Researcher: The target is a DUF365 domain-containing protein from Methanosarcinales: MTLSSPFAVIYPLPSHLASRILNGKKSVFVKYPTHETISPKLASCKKLLFYISSSNKEIAGEADIVSIKLMILSDGVSEYGNRLFLTGDELREYSGGRDNKKMMVFVLGEIAKYPEAKCLGRGITMVGEYMSKEEYDDLVGDLI

The starting binder is a nanobody: EVQLVESGGGLVQAGGSLRLSCVASGITLSGLTLAWYRQPPGNERDWVATILDDETVYADSVKGRFTVSRDNAKNTLYLQMNSLEPEDTATYYCWDYNNRIWGQGTLVTVSS

Computed backbone of the complex, before any changes:
């Protein structure tokens, strides 16, 4: 018997960075993983949900995960350019000397900001959290 | 220099089984995130299954029928396909997420 696959992954972002994606200006999200790998659970996810890194415990929107790739910073900049949610300078600062380590690159589609943020009711750490289809439907179901 | 080569495809009757192999050269598969994808004729590539170490996840359309596994000593990724259906007809590709390498593909045809 295989492990149950999640439907969505939730990652925290500061409000101003989440805005760049949810307002439709940016469509490529990146994150340095603990190891240079993509877990099978993450690879199975259909949705990325954006948790605002405030005490509100709220999710402001979602996107479809079109693909997840592992690549170094320079390849990400070369391939995606101004679609990246961070500028080149911001990405180099975020890398913190990890420029030659592979980051996860999420290509996003069907980006949707919720008319009202959804209360998750619990905090999310920077490693993120998986969500089942049932939990996703309970959270955002008919409201989208 | 670095290659993934699929084999084991062919023509099979509905309800039959095949085992696909993906042999790596120039890289070691241990510790990598690996997947099988398939491309039905005239369609886009669809995800089938992903494996990292002991952890596996499957597309809903293949759960219970397909099993992905890895033999590190042979540097080979496998896809065991049972209870094949005509809609499983596709070219099957292995994918290395870490190095972003596709195999060349192996064709599976399932006749009714």
């Amino acid at each position: 018997m295989t492990l149950s696959s999640p439907f969505a992954v939730i990652y925290p972002l500061p409000s101003h960075l989440a805005s760049r994606i949810l307002n439709g200006k940016k469509s490529v999200f990146v994150k340095y993983p603990t190891h240079e790998t993509i877990s099978p659970k993450l690879a199975s996810c259909k949705k990325l949900l954006f948790y605002i890194s405030s005490s509100n415990k709220e999710i402001a929107g979602e996107a479809d995960i079109v693909s997840i790739k592992l690549m170094i910073l320079s390849d990400g900049v070369s391939e995606y350019g101004n679609r990246l949610f961070l500028t080149g300078d911001e990405l180099r600062e975020y890398s913190g000397g990890r420029d030659n380590k592979k980051m996860m690159v999420f290509v996003l589609g069907e980006i949707a900001k919720y008319p009202e943020a959804k209360c998750l009711g619990r905090g999310i750490t920077m490693v993120g959290e998986y969500m089942s289809k049932e939990e996703y439907d309970d959270l955002v179901g008919d409201l989208i | 220099e670095v290659q993934l080569v699929e084999s084991g495809g062919g023509l099979v009757q509905a309800g039959g089984s095949l085992r696909l192999s993906c042999v790596a050269s120039g890289i070691t598969l241990s510790g990598l995130t690996l997947a099988w994808y398939r491309q039905p004729p005239g369609n886009e590539r669809d995800w089938v299954a992903t494996i990292l170490d002991d952890e596996t996840v499957y597309a809903d359309s293949v759960k219970g029928r397909f099993t992905v596994s890895r033999d590190n000593a042979k540097n080979t990724l496998y896809l065991q396909m049972n209870s094949l259906e005509p809609e499983d007809t596709a070219t099957y590709y292995c994918w290395d997420y870490n190095n972003r390498i596709w195999g060349q593909g192996t064709l599976v045809t399932v006749s009714s």

How does it sit?

Modeller: All structures and binding outcomes here are predictions, with nothing measured in an assay. Each chain is numbered sequentially. The binder's Thr33, in CDR1, hydrogen-bonds to the backbone of target Ile38. CDR2 covers the target's helical Pro40, Lys41 and Ala43, beside framework Trp47 on target Ser44. CDR3 reaches the target strand around Leu70. Each mutant is compared with the best design so far, the reference.

Researcher: Does tyrosine in place of the binder's Trp95 bind better or worse?

Modeller: Far worse, by prediction. This CDR3 tryptophan has no steady target contact, yet the mutant cannot be placed confidently. The contacts don't explain the loss.

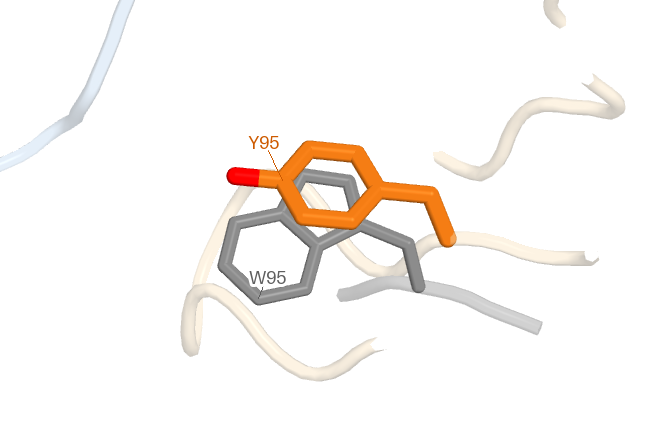
Tyrosine replaces Trp95, with the old side chain gray and the new orange; target residues, blue in these close-ups, are too distant to appear. In every panel, a dashed line is a polar contact in that particular model; some don't hold up in repeat predictions, and the text doesn't count them.

Researcher: Any penalty from histidine in place of Asn99 and glycine in place of Arg100?

Modeller: None; predicted binding improves, and this becomes the reference. Position 99 grazes target Lys102 either way. Glycine gives up arginine's packing, its salt bridge with target Glu79 and its hydrogen bond to target Leu70, but binder Tyr97 gains a backbone bond to Leu70. CDR3 may settle better against the strand, though neither mutation is isolated.

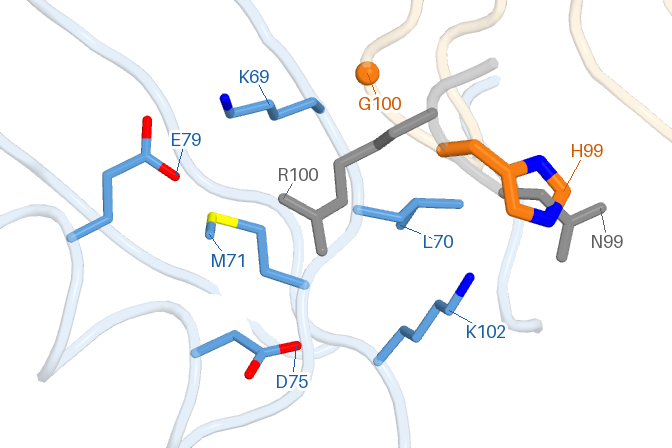
Glycine replaces Arg100 and histidine replaces Asn99, near target Lys69, Leu70, Glu79 and Lys102.

Researcher: With alanine in place of Thr50 and isoleucine in place of Gly100, is the complex more or less stable?

Modeller: Much less stable, as modelled, with no reliable pose. Alanine may cover target Pro40 and Ala43 less well than threonine, or isoleucine may restrict CDR3.

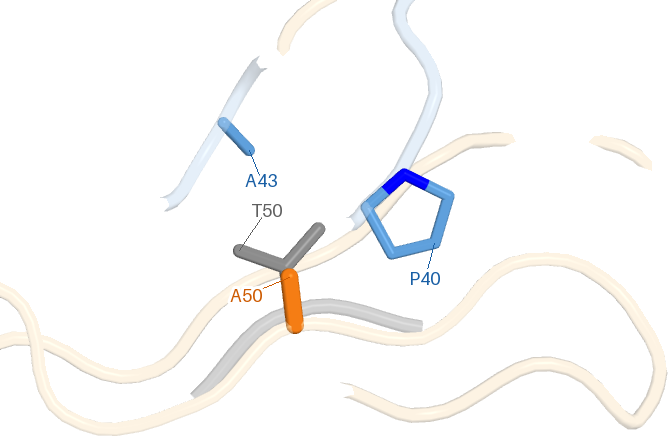
Alanine replaces Thr50 beside target Pro40 and Ala43.

Researcher: How do you rate threonine in place of Leu52 with aspartate in place of Glu55?

Modeller: Very harmful to predicted binding. Both shorter CDR2 side chains lose touch with target Pro40, and the binder shifts. It gains contacts, including a salt bridge from its Asp46 to target Lys46, but Thr33 lets go of target Ile38 and Trp47 leaves target Ser44.

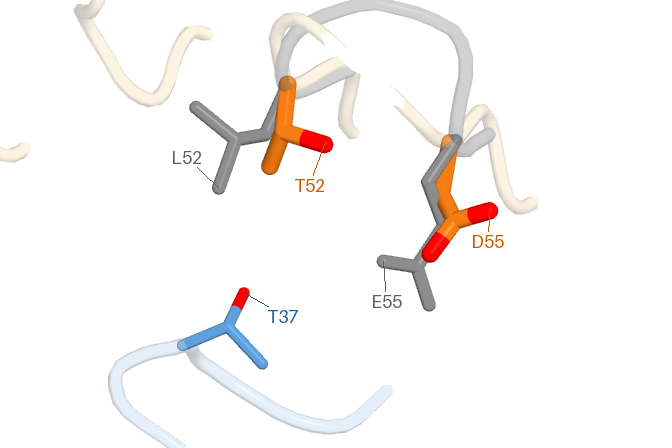
Threonine replaces Leu52 and aspartate replaces Glu55 near target Thr37, with the old binder overlaid on the new pose.

Researcher: Would isoleucine in place of Tyr58 and tryptophan in place of Tyr97 hold the target more firmly?

Modeller: No, the expected hold is far weaker, and no convincing pose emerges. Tyr58 rests on target Thr2, while Tyr97 lies against target Ile38 and Ala43. Tryptophan may be too bulky there, but the pair leaves the cause open.

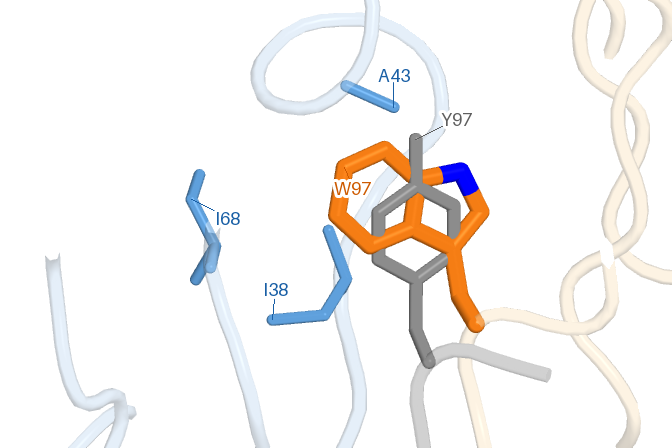
Tryptophan replaces Tyr97 among target Ile38, Ala43 and Ile68.

Researcher: Is aspartate in place of Leu52, with glutamine in place of Gly100, an improvement or a regression?

Modeller: A large predicted regression, with the placement uncertain. Aspartate puts a charge where leucine covers the nonpolar ring of target Pro40, which is plausibly costly. Losing glycine's flexibility could also matter.

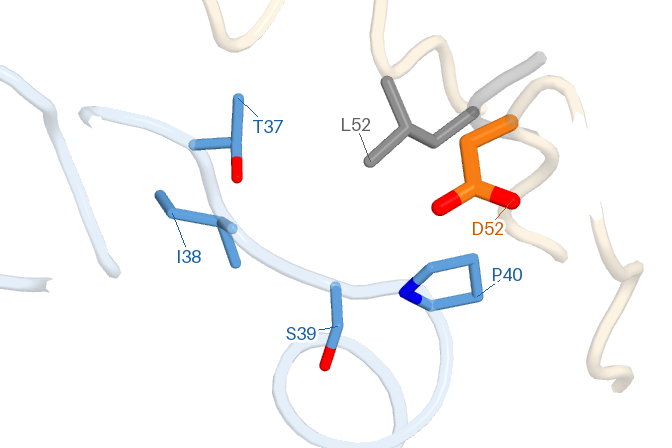
Aspartate replaces Leu52 near target Thr37 to Pro40.

Researcher: Is valine in place of Thr50 worth ordering?

Modeller: Not on this reference: computed binding drops sharply, and there is no dependable pose. Valine swaps threonine's hydroxyl for a methyl, which looks suitable beside target Pro40 and Ala43, so the contacts offer no explanation.

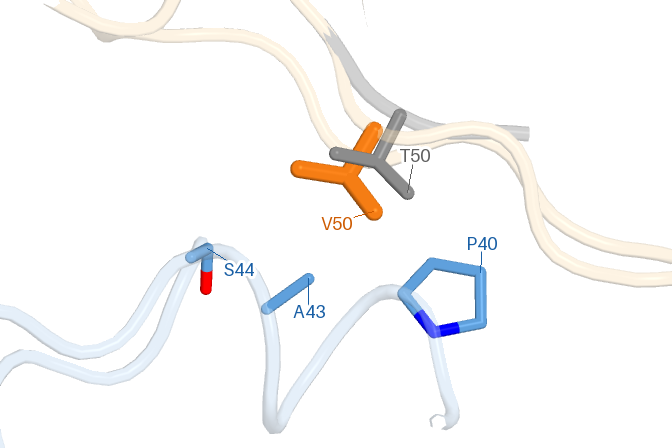
Valine replaces Thr50 near target Pro40, Ala43 and Ser44, overlaid on the earlier pose.

Researcher: Is there a cost to valine in place of Thr33 and isoleucine in place of Tyr58?

Modeller: Yes, a heavy predicted penalty, without a confident pose. Valine lacks the hydroxyl that Thr33 offers the backbone of target Ile38. That is a plausible cause, though the ring resting on target Thr2 goes too.

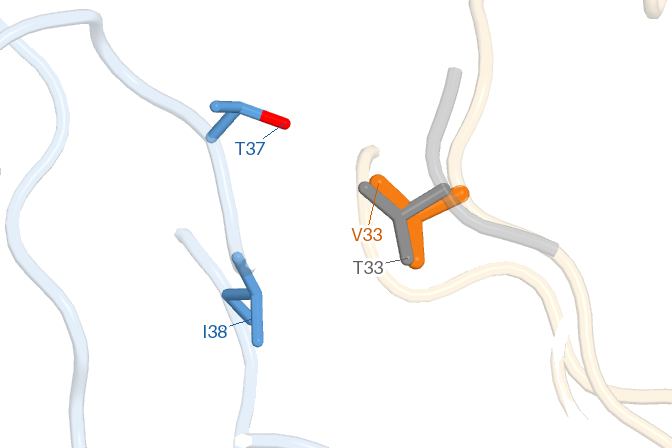
Valine replaces Thr33 beside target Thr37 and Ile38.

Researcher: What happens to stability with glycine in place of Asn98 and asparagine in place of Gly100?

Modeller: The modelled complex is far less stable, and its arrangement is unresolved. Asn98 lies against target Leu70 and bonds through its backbone to target Lys102. Removing its side chain may loosen CDR3, as may changing position 100.

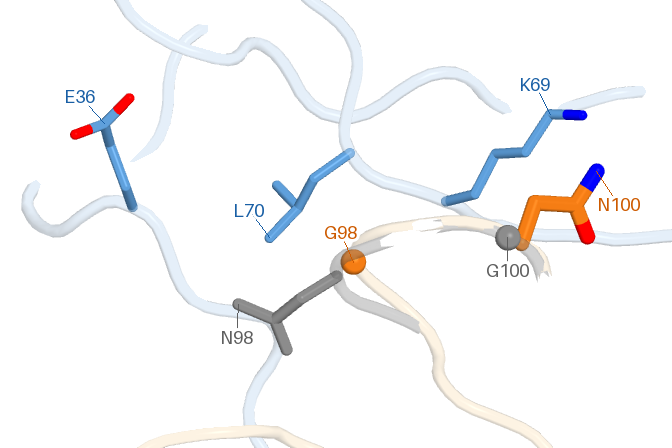
Glycine replaces Asn98 and asparagine replaces Gly100 near target Glu36, Lys69 and Leu70, overlaid on the earlier pose.

Researcher: How would you rate isoleucine in place of Tyr58 with tyrosine in place of Trp95?

Modeller: Highly beneficial, by prediction, making this the reference. Trp95, by now resting on target Lys69, gives way to a tyrosine that hydrogen-bonds to the backbone of target Ile68. Binder Tyr97 also gains packing on Ile68, while Ile58 only brushes target Thr2 and Ser5. Tyr95 alone fares badly in the starting design, so its value seems to depend on Ile58, the changes at 99 and 100, or both.

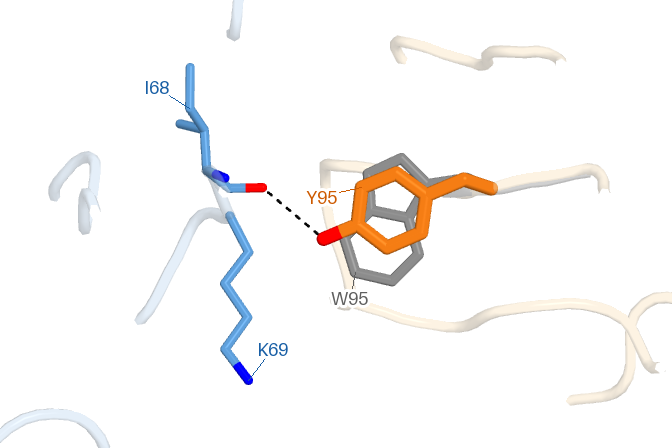
Tyrosine replaces Trp95 beside target Ile68 and Lys69.

Researcher: Does the grip tighten with isoleucine in place of both Val57 and Tyr97?

Modeller: No, the predicted grip is much looser. Ile57 trades target Ser44 for Leu3. Ile97 keeps only target Ile38, losing Ala43, Ile68 and the backbone bond to Leu70. The binder's Tyr95 and Asn98 lose their hydrogen bonds too, suggesting that the ring at 97 supports the whole loop.

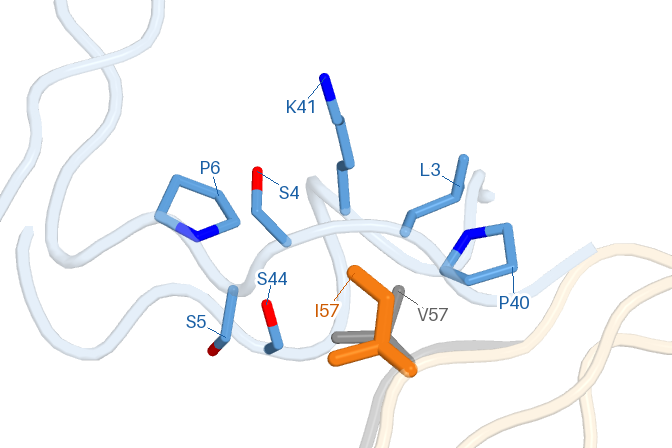
Isoleucine replaces Val57 among target Leu3, Ser5, Pro40, Lys41 and Ser44.

Researcher: On this reference, is valine in place of Thr50 an improvement or a regression?

Modeller: A predicted improvement, and it is carried forward. Valine covers the same target Pro40 and Ala43. In the framework, Asp46 gains a salt bridge with target Lys46, and Trp47 adds packing on target Ser5 and a hydrogen bond to the Ser44 backbone. Given its earlier failure, valine may suit this nonpolar spot only with Ile58 and Tyr95 present.

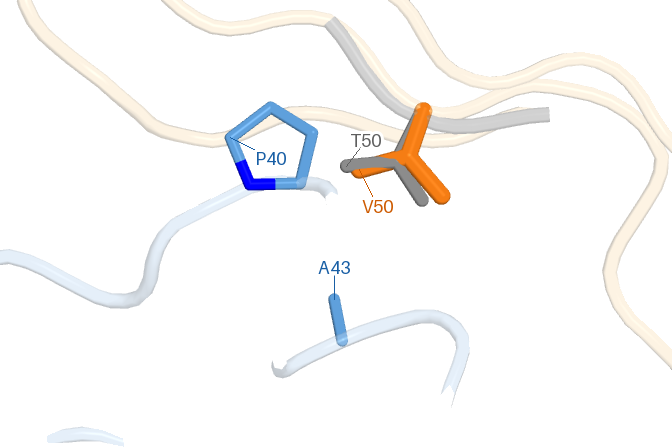
Valine replaces Thr50 against target Pro40 and Ala43.

Researcher: Is binding better or worse with isoleucine in place of Leu52 and histidine in place of Asp54?

Modeller: Much worse, as computed. Ile52 keeps target Pro40 and adds Thr37, and His54 retains the backbone bond to target Met1. The contacts don't account for the drop; altered branching or the lost negative charge might.

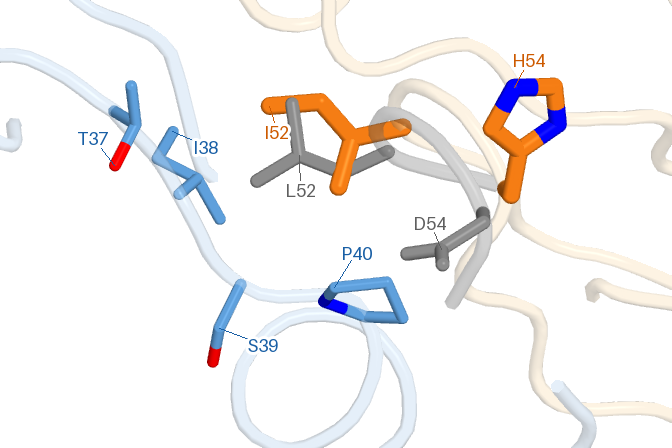
Isoleucine replaces Leu52 and histidine replaces Asp54, near target Thr37 to Pro40.

Researcher: Any penalty from methionine in place of Leu52 and phenylalanine in place of Thr56?

Modeller: None predicted, and no bonus either, so the reference stays. Methionine keeps target Pro40 and reaches Thr37. Phenylalanine trades a hydrogen bond to target Thr2 for packing on Met1 and Thr2. Its backbone bonds to target Met1 and Leu3 survive, which may explain the tolerance.

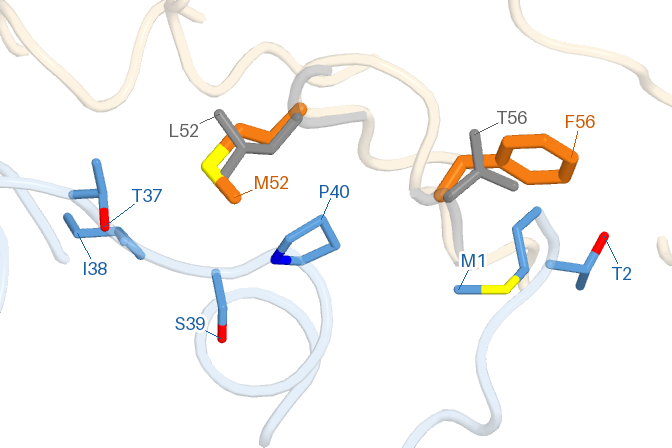
Phenylalanine replaces Thr56 and methionine replaces Leu52, near target Met1, Thr2, Thr37 and Pro40.

Researcher: Would glutamine in place of Val50 and phenylalanine in place of Tyr95 stabilize or destabilize the complex?

Modeller: They are expected to destabilize it greatly, leaving no trustworthy pose. Glutamine brings a longer, polar group to target Pro40 and Ala43, and phenylalanine lacks the hydroxyl that bonds to target Ile68. Either could be responsible.

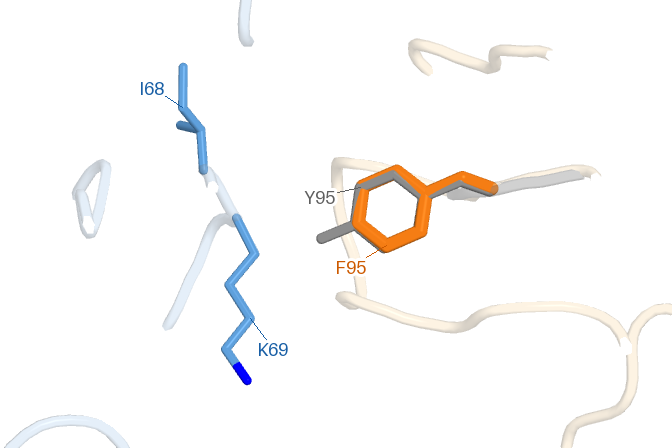
Phenylalanine replaces Tyr95 near target Ile68 and Lys69, overlaid on the earlier pose.

Researcher: How do threonine in place of Val50 and tryptophan in place of Tyr97 rate?

Modeller: Most likely very harmful, by prediction. Both keep their packing partners, but position 97 loses its backbone bond to target Leu70, and binder Tyr95 its bond to target Ile68. The framework's bonds to target Lys46 and Ser44 also go, despite new hydrogen bonds to target Thr37. Reverting position 50 plausibly costs something, and the larger ring may displace CDR3.

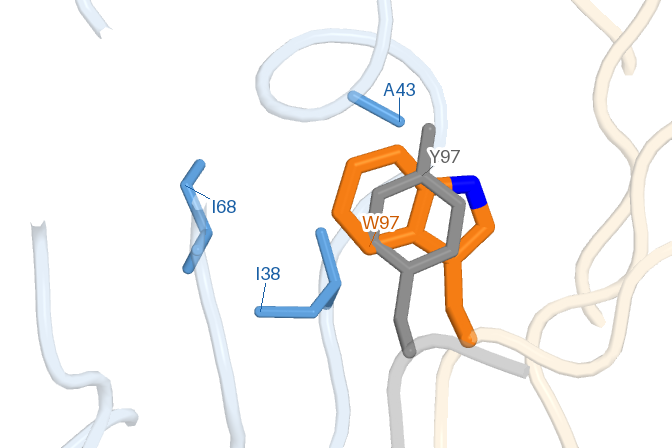
Tryptophan replaces Tyr97 against target Ile38, Ala43 and Ile68.

Researcher: Which design comes out best, and what does this target want?

Modeller: The best carries Val50, Ile58, Tyr95, His99 and Gly100, with a confidently modelled interface and far better predicted binding than the start: EVQLVESGGGLVQAGGSLRLSCVASGITLSGLTLAWYRQPPGNERDWVAVILDDETVIADSVKGRFTVSRDNAKNTLYLQMNSLEPEDTATYYCYDYNHGIWGQGTLVTVSS

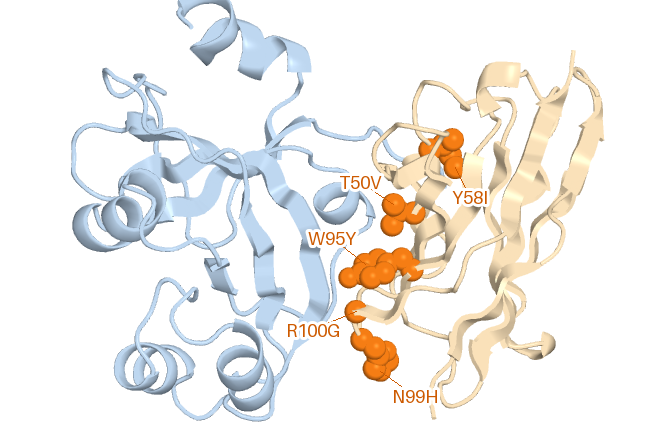
The final complex shows the target in pale blue, the binder in pale orange and the changed side chains as orange spheres.

The predictions favor hydrogen bonds to the target's backbone: binder Thr33 to Ile38, Trp47 to Ser44, Tyr95 to Ile68, Tyr97 to Leu70, and the main chain at 54 and 56 to the target's N-terminus. They favor nonpolar cover around target Pro40, from Val50, Val57 and leucine or perhaps methionine at 52. Binder Asp46 supplies a charge for target Lys46, and Asn98 rests on target Leu70.

They argue against short polar residues at 52, replacing Tyr97 or Gly100, and removing the hydroxyls at 33 and 95, although all that evidence comes from paired mutations. Context matters too: Val50 and Tyr95 each lower predicted binding in one background, yet both belong to the best design.